# A nanobody against a rice small heat shock protein

The surface this nanobody covers lies on the sHSP domain of the 23.2 kDa heat shock protein from Oryza sativa subsp. japonica. It comprises exposed strand edges, hydrophobic side chains bordered by charges, a short helix and a C-terminal loop.

Target sequence: DVAMLSMARVDWRETGDAHEVVVDVPGMRKEDLRVEVEDNRVLRISGERRREETTEQKGGGDHWHREERSYGRFWRQLRLPDNADLDSIAASLDNGVLTVRFRKLAPDQIKGPRVVGIASA

Starting nanobody: QVQLVETGGGLVQPGGSLRLSCTASGFTISDYYMRWVRQAPGKGLEWLSGINGDIVIITYADSVKGRFTISRDNAKNTLYLQMNSLQPDDTAVYFCAASPAPSFGGDYSSGEPPYWGQGTQVTVSS

A model of the two together, with the target as the first chain:
Amino acid sequence: DVAMLSMARVDWRETGDAHEVVVDVPGMRKEDLRVEVEDNRVLRISGERRREETTEQKGGGDHWHREERSYGRFWRQLRLPDNADLDSIAASLDNGVLTVRFRKLAPDQIKGPRVVGIASA
Amino acid sequence: QVQLVETGGGLVQPGGSLRLSCTASGFTISDYYMRWVRQAPGKGLEWLSGINGDIVIITYADSVKGRFTISRDNAKNTLYLQMNSLQPDDTAVYFCAASPAPSFGGDYSSGEPPYWGQGTQVTVSS
């Protein structure tokens, strides 16, 4: 259930030349995380927070007095501004904090469908 | 000596699937913004999808969202494009391309990717 974990805390700030999206992802590793962007419109950050690798068995040796940690998948979707430069997106993970950064396009660079040319070696 | 070699193209029926591969030499693909681009007969180039970063960052054009999946295998230095639900309009030469990946600090050159493969033909026809 994606909605159950969609409450990951996010800060979003804009500087003179860039946007930064900062997400709390405690206990997650790089390989647990995925960043997706669709055609200049939607940034989707997703991941899975797994329980410890050792499998719990009901009726095993453990007795849980409190079990409150969040596990499972999460998604967070953010609509990007028209001036987001999607070719510049980079991400960093530090101590359970994911930062996604991208530059702004100048006003005259905002345009329609992307077209790329072929360069010869 | 940078080289990109695409494989996996071919003839497929509508609704079918293909997986394209792009093997890179001369650089490490995880350091680069890797892209798939196609050119249909008589058309210009159409950007499709890209992937970069240690924390995987993936982009898709709306035209292929949900049908195409980009991925990479860093150990094999190979980029993939899984194409499902292919339609005749997907008929094109498919290229992989590479440009230096962006990093924090914003150092990033825009424009055409400097490195391209030779392309692999995909034909969707009954």

Numbering is sequential along each chain, not by an antibody scheme, and residues are the binder's unless marked as the target's. Initially, CDR2 pairs with the strand holding target Val35 and Val37, CDR3 reaches across target Ser88 and Ala90, and the framework meets target Val116. All structures and outcomes here come from computation, with nothing measured experimentally. Each mutant is built on and compared with the baseline, the best design so far.

## The strand edges and short helix

What happens on changing serine 103 to tyrosine, where the serine only grazes target Ala90?

Predicted binding is reduced. The ring also barely reaches target Ala90, and although some packing appears elsewhere, Arg35 loses its salt bridge to target Asp87. The extra bulk seems to disturb the interface without finding a partner.

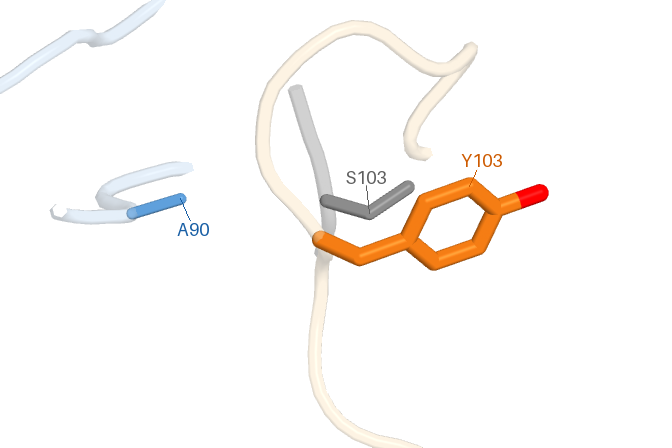
Serine 103 to tyrosine beside target Ala90, with the old side chain gray, the new one orange and target residues blue. Throughout, dashed lines are the polar contacts of just the one model drawn; some don't hold up in repeat predictions, and the text doesn't count them.

Asn52 lies just within reach of target Ile89. How does asparagine 52 to glutamine fare?

It comes out far behind in the prediction, with no reliable binding pose. The amide is kept, so the added length may be at fault, though the faint original contact explains little.

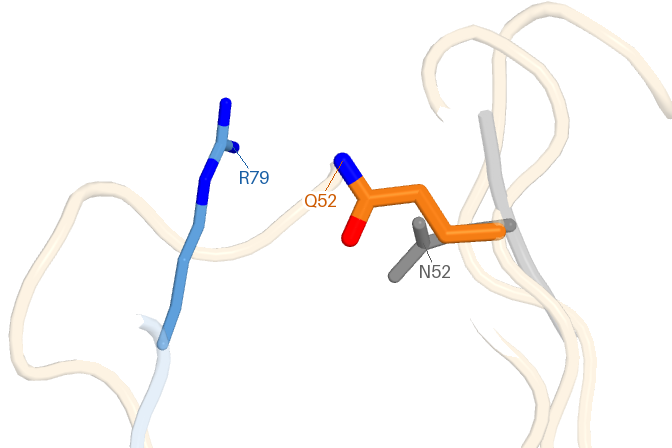
Asparagine 52 to glutamine, shown with target Arg79.

Ile55 nestles among target Lys30, Ala91, Ser92, Leu93 and Leu98. What does isoleucine 55 to tyrosine do?

The mutation is predicted to destabilize the complex greatly, leaving the binder's placement uncertain. This largely hydrophobic pocket probably fits a compact aliphatic group better than a long ring with a polar tip.

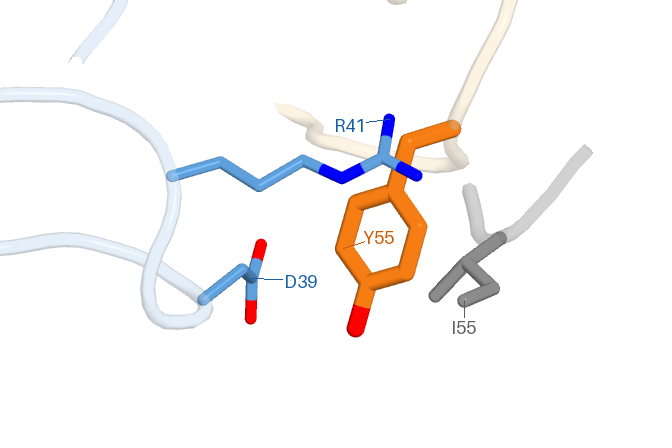
Isoleucine 55 to tyrosine, shown with target Asp39 and Arg41.

What about isoleucine 58 to glycine with tyrosine 108 to leucine? Ile58 makes backbone hydrogen bonds to target Val35 and Val37, while Tyr108 rests against target Asp87 and Ser88.

The pair underperforms badly in silico, and no dependable pose emerges. Flexible glycine may loosen the strand pairing, and leucine may cover the helix less well, but their effects cannot be separated.

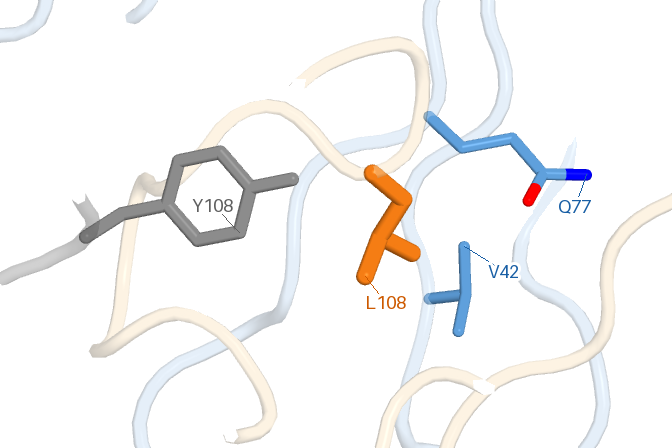
Tyrosine 108 to leucine, shown with target Val42 and Gln77.

Ile57 contacts target Val35, Ile89, Ala90 and Ala91, and Glu112 touches target Gly117. What follows from isoleucine 57 to aspartate plus glutamate 112 to methionine?

Predicted binding is sharply reduced, with no convincing arrangement of the chains. Burying a carboxylate among nonpolar residues is a plausible cause, although the methionine may contribute.

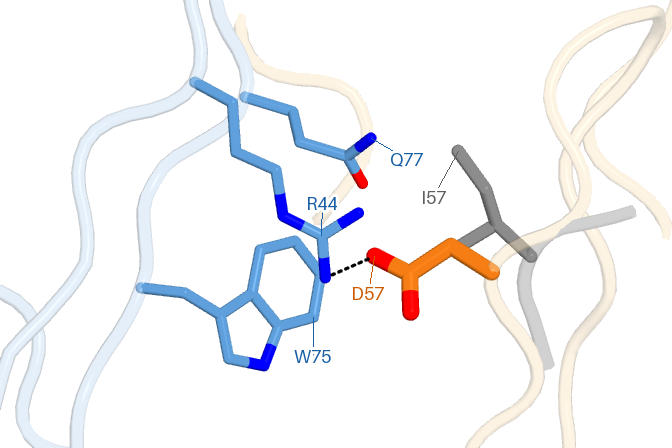
Isoleucine 57 to aspartate, shown with target Arg44, Trp75 and Gln77.

How does the complex respond to proline 102 to asparagine, where the proline leans on target Ser88?

This mutant falls far behind in the prediction and cannot be placed reliably. Proline restricts the backbone, so it may hold CDR3 in a shape that fits the target. The starting design remains the baseline.

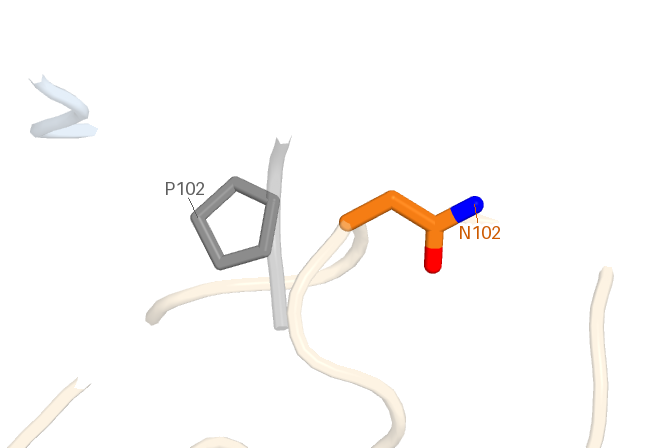
Proline 102 to asparagine in the binder's CDR3.

## The C-terminal loop and CDR3 contacts

Asp107 has no steady target partner, and Glu112 lies against target Gly117. What comes of aspartate 107 to serine with glutamate 112 to aspartate?

Predicted binding is improved, and both mutations enter the baseline. Asp112 touches target Val116, while Ser107 makes no persistent contact in this model. Val56 gains packing against target Arg34, and Trp47 leaves target Arg114. Either the removed charge or the shorter acid could be responsible.

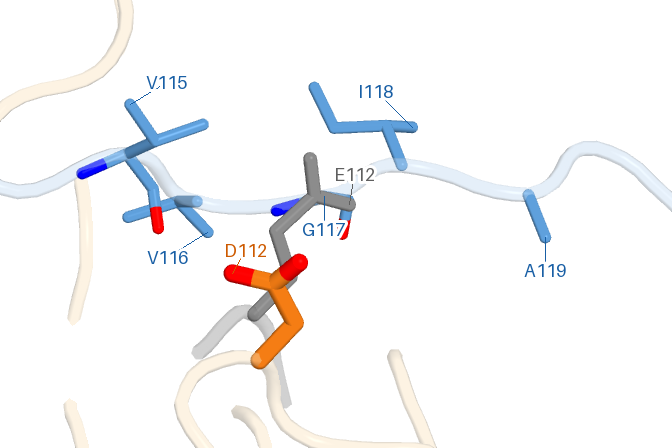
Glutamate 112 to aspartate along target Val115 through Ala119.

Asp112 now meets target Val116, and Pro113 has no lasting contact. What is the effect of aspartate 112 to glutamate plus proline 113 to asparagine?

The mutant probably underperforms in silico and is set aside. Glu112 holds no steady contact, although Asn113 reaches target Ala119 and Tyr33 hydrogen-bonds to target Arg114. A longer acid or a looser backbone may suit this loop less well.

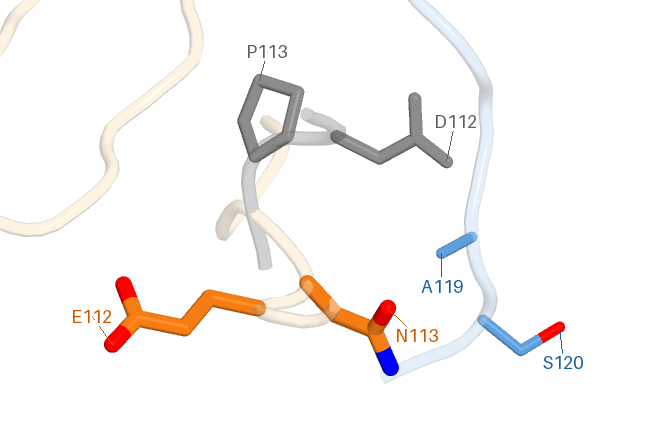
Aspartate 112 to glutamate and proline 113 to asparagine, with target Ala119 and Ser120.

Phe104 covers target Ala90, Ala91, Ser92, Thr99 and Arg101, whereas Pro114 lacks a steady partner. How do phenylalanine 104 to methionine and proline 114 to lysine perform?

Together they are predicted to stabilize the complex, and both are kept. Met104 retains the same partners and the backbone hydrogen bond to target Arg101, Lys114 brushes target Ala119, and Ser110 gains a hydrogen bond to the backbone of target Asp87. Flexible methionine may fit the strand surface better, or replacing proline may let the loop settle.

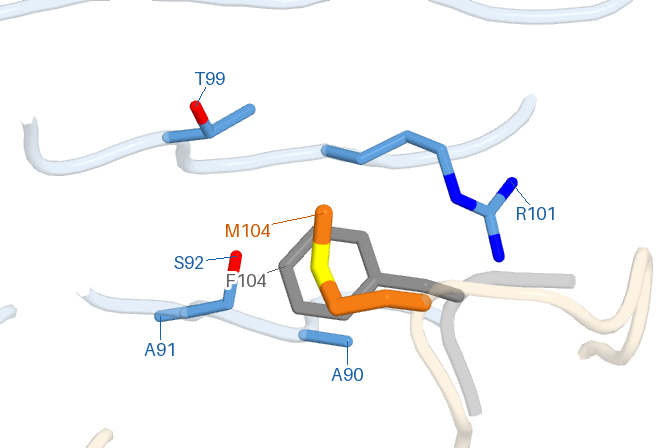
Phenylalanine 104 to methionine among target Ala90, Ala91, Ser92, Thr99 and Arg101.

In this baseline, the backbones of Gly106 and Ser107 hydrogen-bond to target Arg101 and Arg103, respectively. What happens with glycine 106 to serine and serine 107 to aspartate?

Predicted binding is essentially unchanged, so the baseline stays. Both bonds survive, perhaps because they need no particular side chain. Asp107 approaches the like-charged target Asp17, while Tyr60 loses backbone bonds and Lys65 gains a salt bridge to target Asp39.

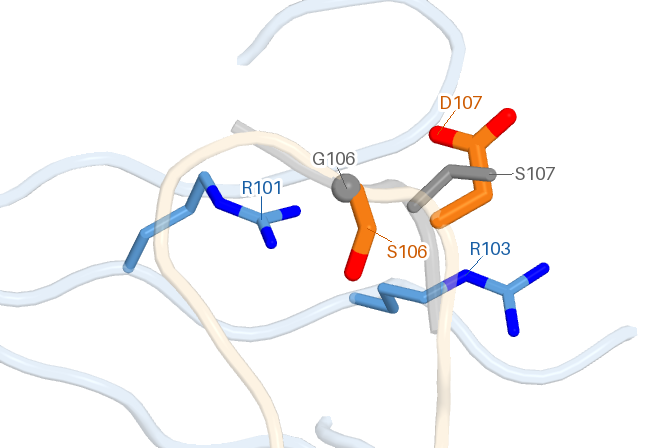
Glycine 106 to serine and serine 107 to aspartate, with target Arg101 and Arg103.

## The hydrophobic patch and its surroundings

Asn52 still only skims target Ile89. What does asparagine 52 to phenylalanine bring?

It underperforms by a wide margin in silico. The ring does pack against target Ile89, but Tyr33 and Arg35 lose their hydrogen bond and salt bridge to target Asp87. In this sequence, the new packing apparently fails to make up for those losses.

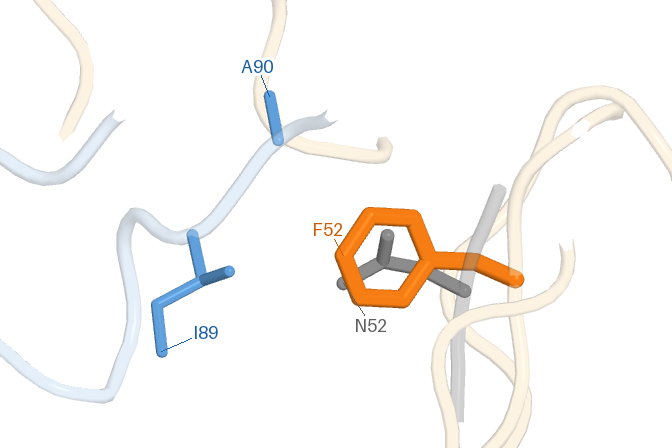
Asparagine 52 to phenylalanine beside target Ile89 and Ala90.

What if threonine 59 to isoleucine and serine 103 to arginine accompany glycine 106 to serine and serine 107 to aspartate? Thr59 touches target Val37, Ser103 grazes target Ala90 and Arg101, and the other two bond through their backbones to target Arg101 and Arg103.

The mutant comes out about level in the prediction and is not kept. Ile59 extends its packing to target Leu86 and Ile89, and Asp107 forms a salt bridge with target Arg103, though near target Asp17. Arg103 of the binder hardly engages, and positions 60, 104 and 106 lose backbone bonds, so gains and losses may cancel.

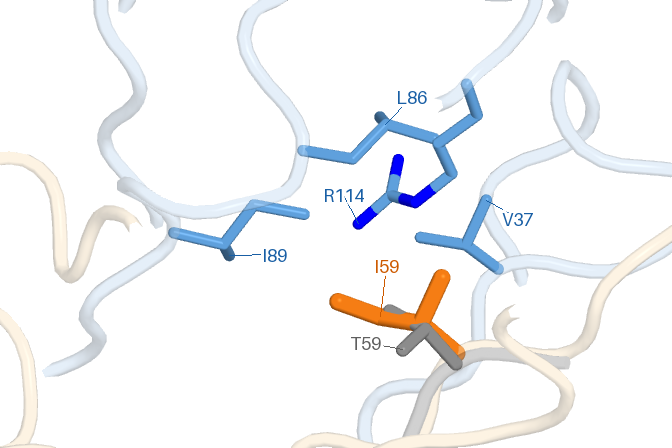
Threonine 59 to isoleucine, with target Val37, Leu86, Ile89 and Arg114.

Ser107 bonds to target Arg103, while Asp112 touches target Gly117 and Ala119 and hydrogen-bonds to the glycine's backbone. Where do serine 107 to glutamate and aspartate 112 to leucine lead?

Predicted binding hardly moves, and the baseline stands. Glu107 finds no steady partner, while Leu112 lies along target Val116, Gly117 and Ala119. Nonpolar packing may roughly replace the lost hydrogen bonds.

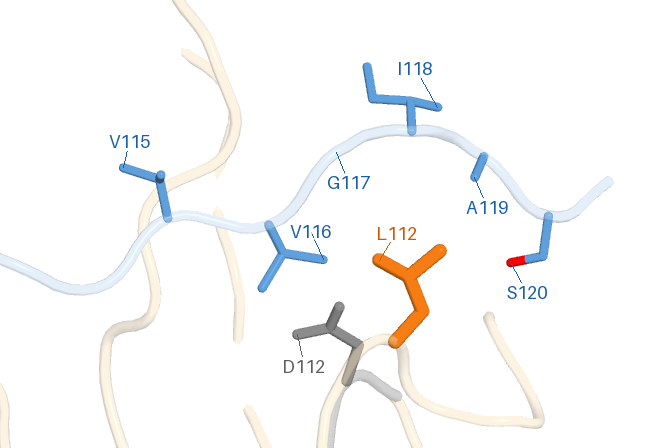
Aspartate 112 to leucine along target Val115 through Ser120.

What results from combining asparagine 52 to phenylalanine, threonine 59 to isoleucine, glycine 105 to aspartate and serine 110 to alanine? Asn52 skims target Ile89, Thr59 meets target Val37, Gly105 has no steady contact, and Ser110 hydrogen-bonds to target Asp87.

The combination comes out slightly ahead in the prediction, and all four are carried forward. Phe52 packs against target Ile89, Ile59 stays on target Val37, and Asp105 has no regular partner. Ala110 keeps the backbone pairing with target Asp87 and adds packing there. Tyr33 and Arg35 again let go of that residue, so the accompanying mutations seem to offset the phenylalanine's cost, though the contacts do not show how.

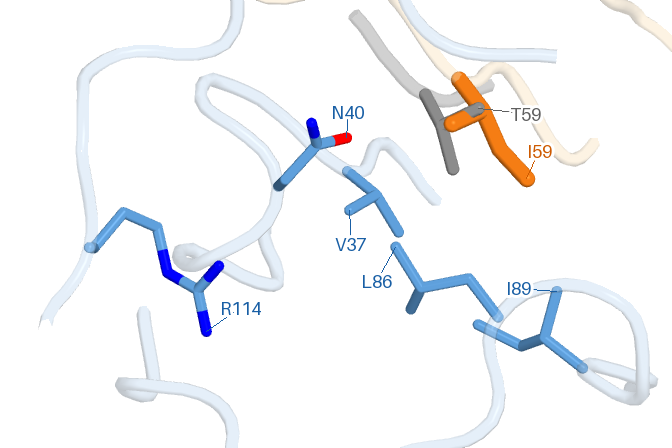
Threonine 59 to isoleucine, with target Val37, Asn40, Leu86, Ile89 and Arg114.

## The charged rim

Ser109 hydrogen-bonds to target Arg103. How does serine 109 to lysine compare?

It slightly outperforms the baseline in silico and is retained. Lys109 forms a salt bridge with target Asp85 and lies across target Asp87 and Ser88. A long, positive side chain likely suits this acidic stretch, at the price of the old hydrogen bond.

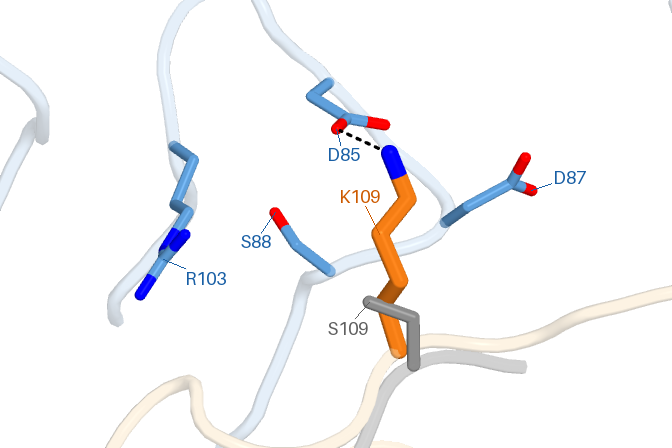
Serine 109 to lysine, with target Asp85, Asp87, Ser88 and Arg103.

The Gly106 backbone now bonds to target Arg103. What does glycine 106 to serine do alone?

Predicted binding is about the same, and glycine stays. Ser106 has no steady contact, while Asp62 gains a hydrogen bond to the backbone of target Asn40, possibly an even trade.

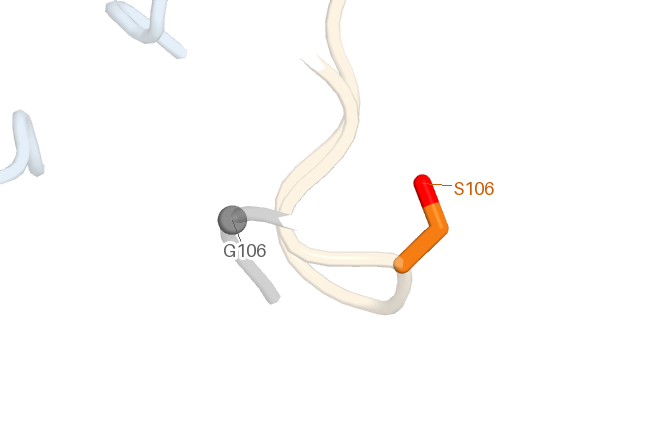
Glycine 106 to serine in the binder's CDR3.

## The whole interface

The best design is the baseline that gained Lys109, which also carries Phe52, Ile59, Met104, Asp105, Ser107, Ala110, Asp112 and Lys114. It comes out far ahead of the start in the prediction, with a confidently modelled interface.

Final nanobody: QVQLVETGGGLVQPGGSLRLSCTASGFTISDYYMRWVRQAPGKGLEWLSGIFGDIVIIIYADSVKGRFTISRDNAKNTLYLQMNSLQPDDTAVYFCAASPAPSMDGSYKAGDPKYWGQGTQVTVSS

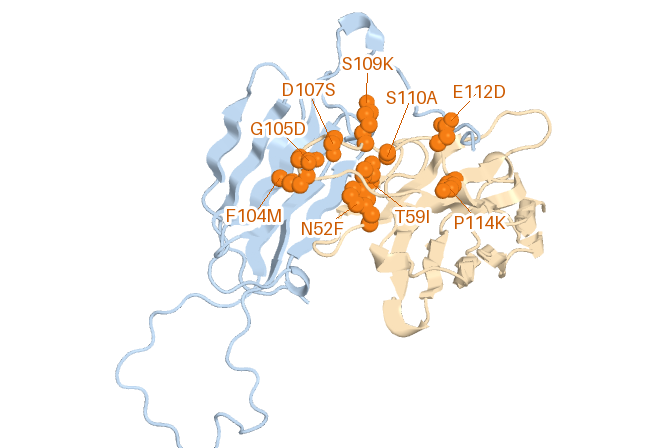
The final complex, with the target pale blue, the binder pale orange and side chains that differ from the start as orange spheres.

What does this target want from a binder?

The predictions favor a strand whose positions 56, 58 and 60 pair with the backbone of target Val35 and Val37, with aliphatic Ile55 and Ile57 filling the neighboring hydrophobic surface. In CDR3, they favor proline at 102, a hydrophobic side chain such as methionine at 104, a backbone bond from 110 to target Asp87 and, modestly, lysine at 109 facing target Asp85. The binder's Val37, Trp47 and Trp116 cover target Val116, with Asp112 bonding alongside.

Positions 106 and 107 appear tolerant. The predictions argue against tyrosine at 55 or 103, asparagine at 102 and enlarging residue 52 on its own. Aspartate at 57 and glycine at 58 also look unfavorable, although each is seen only alongside another mutation.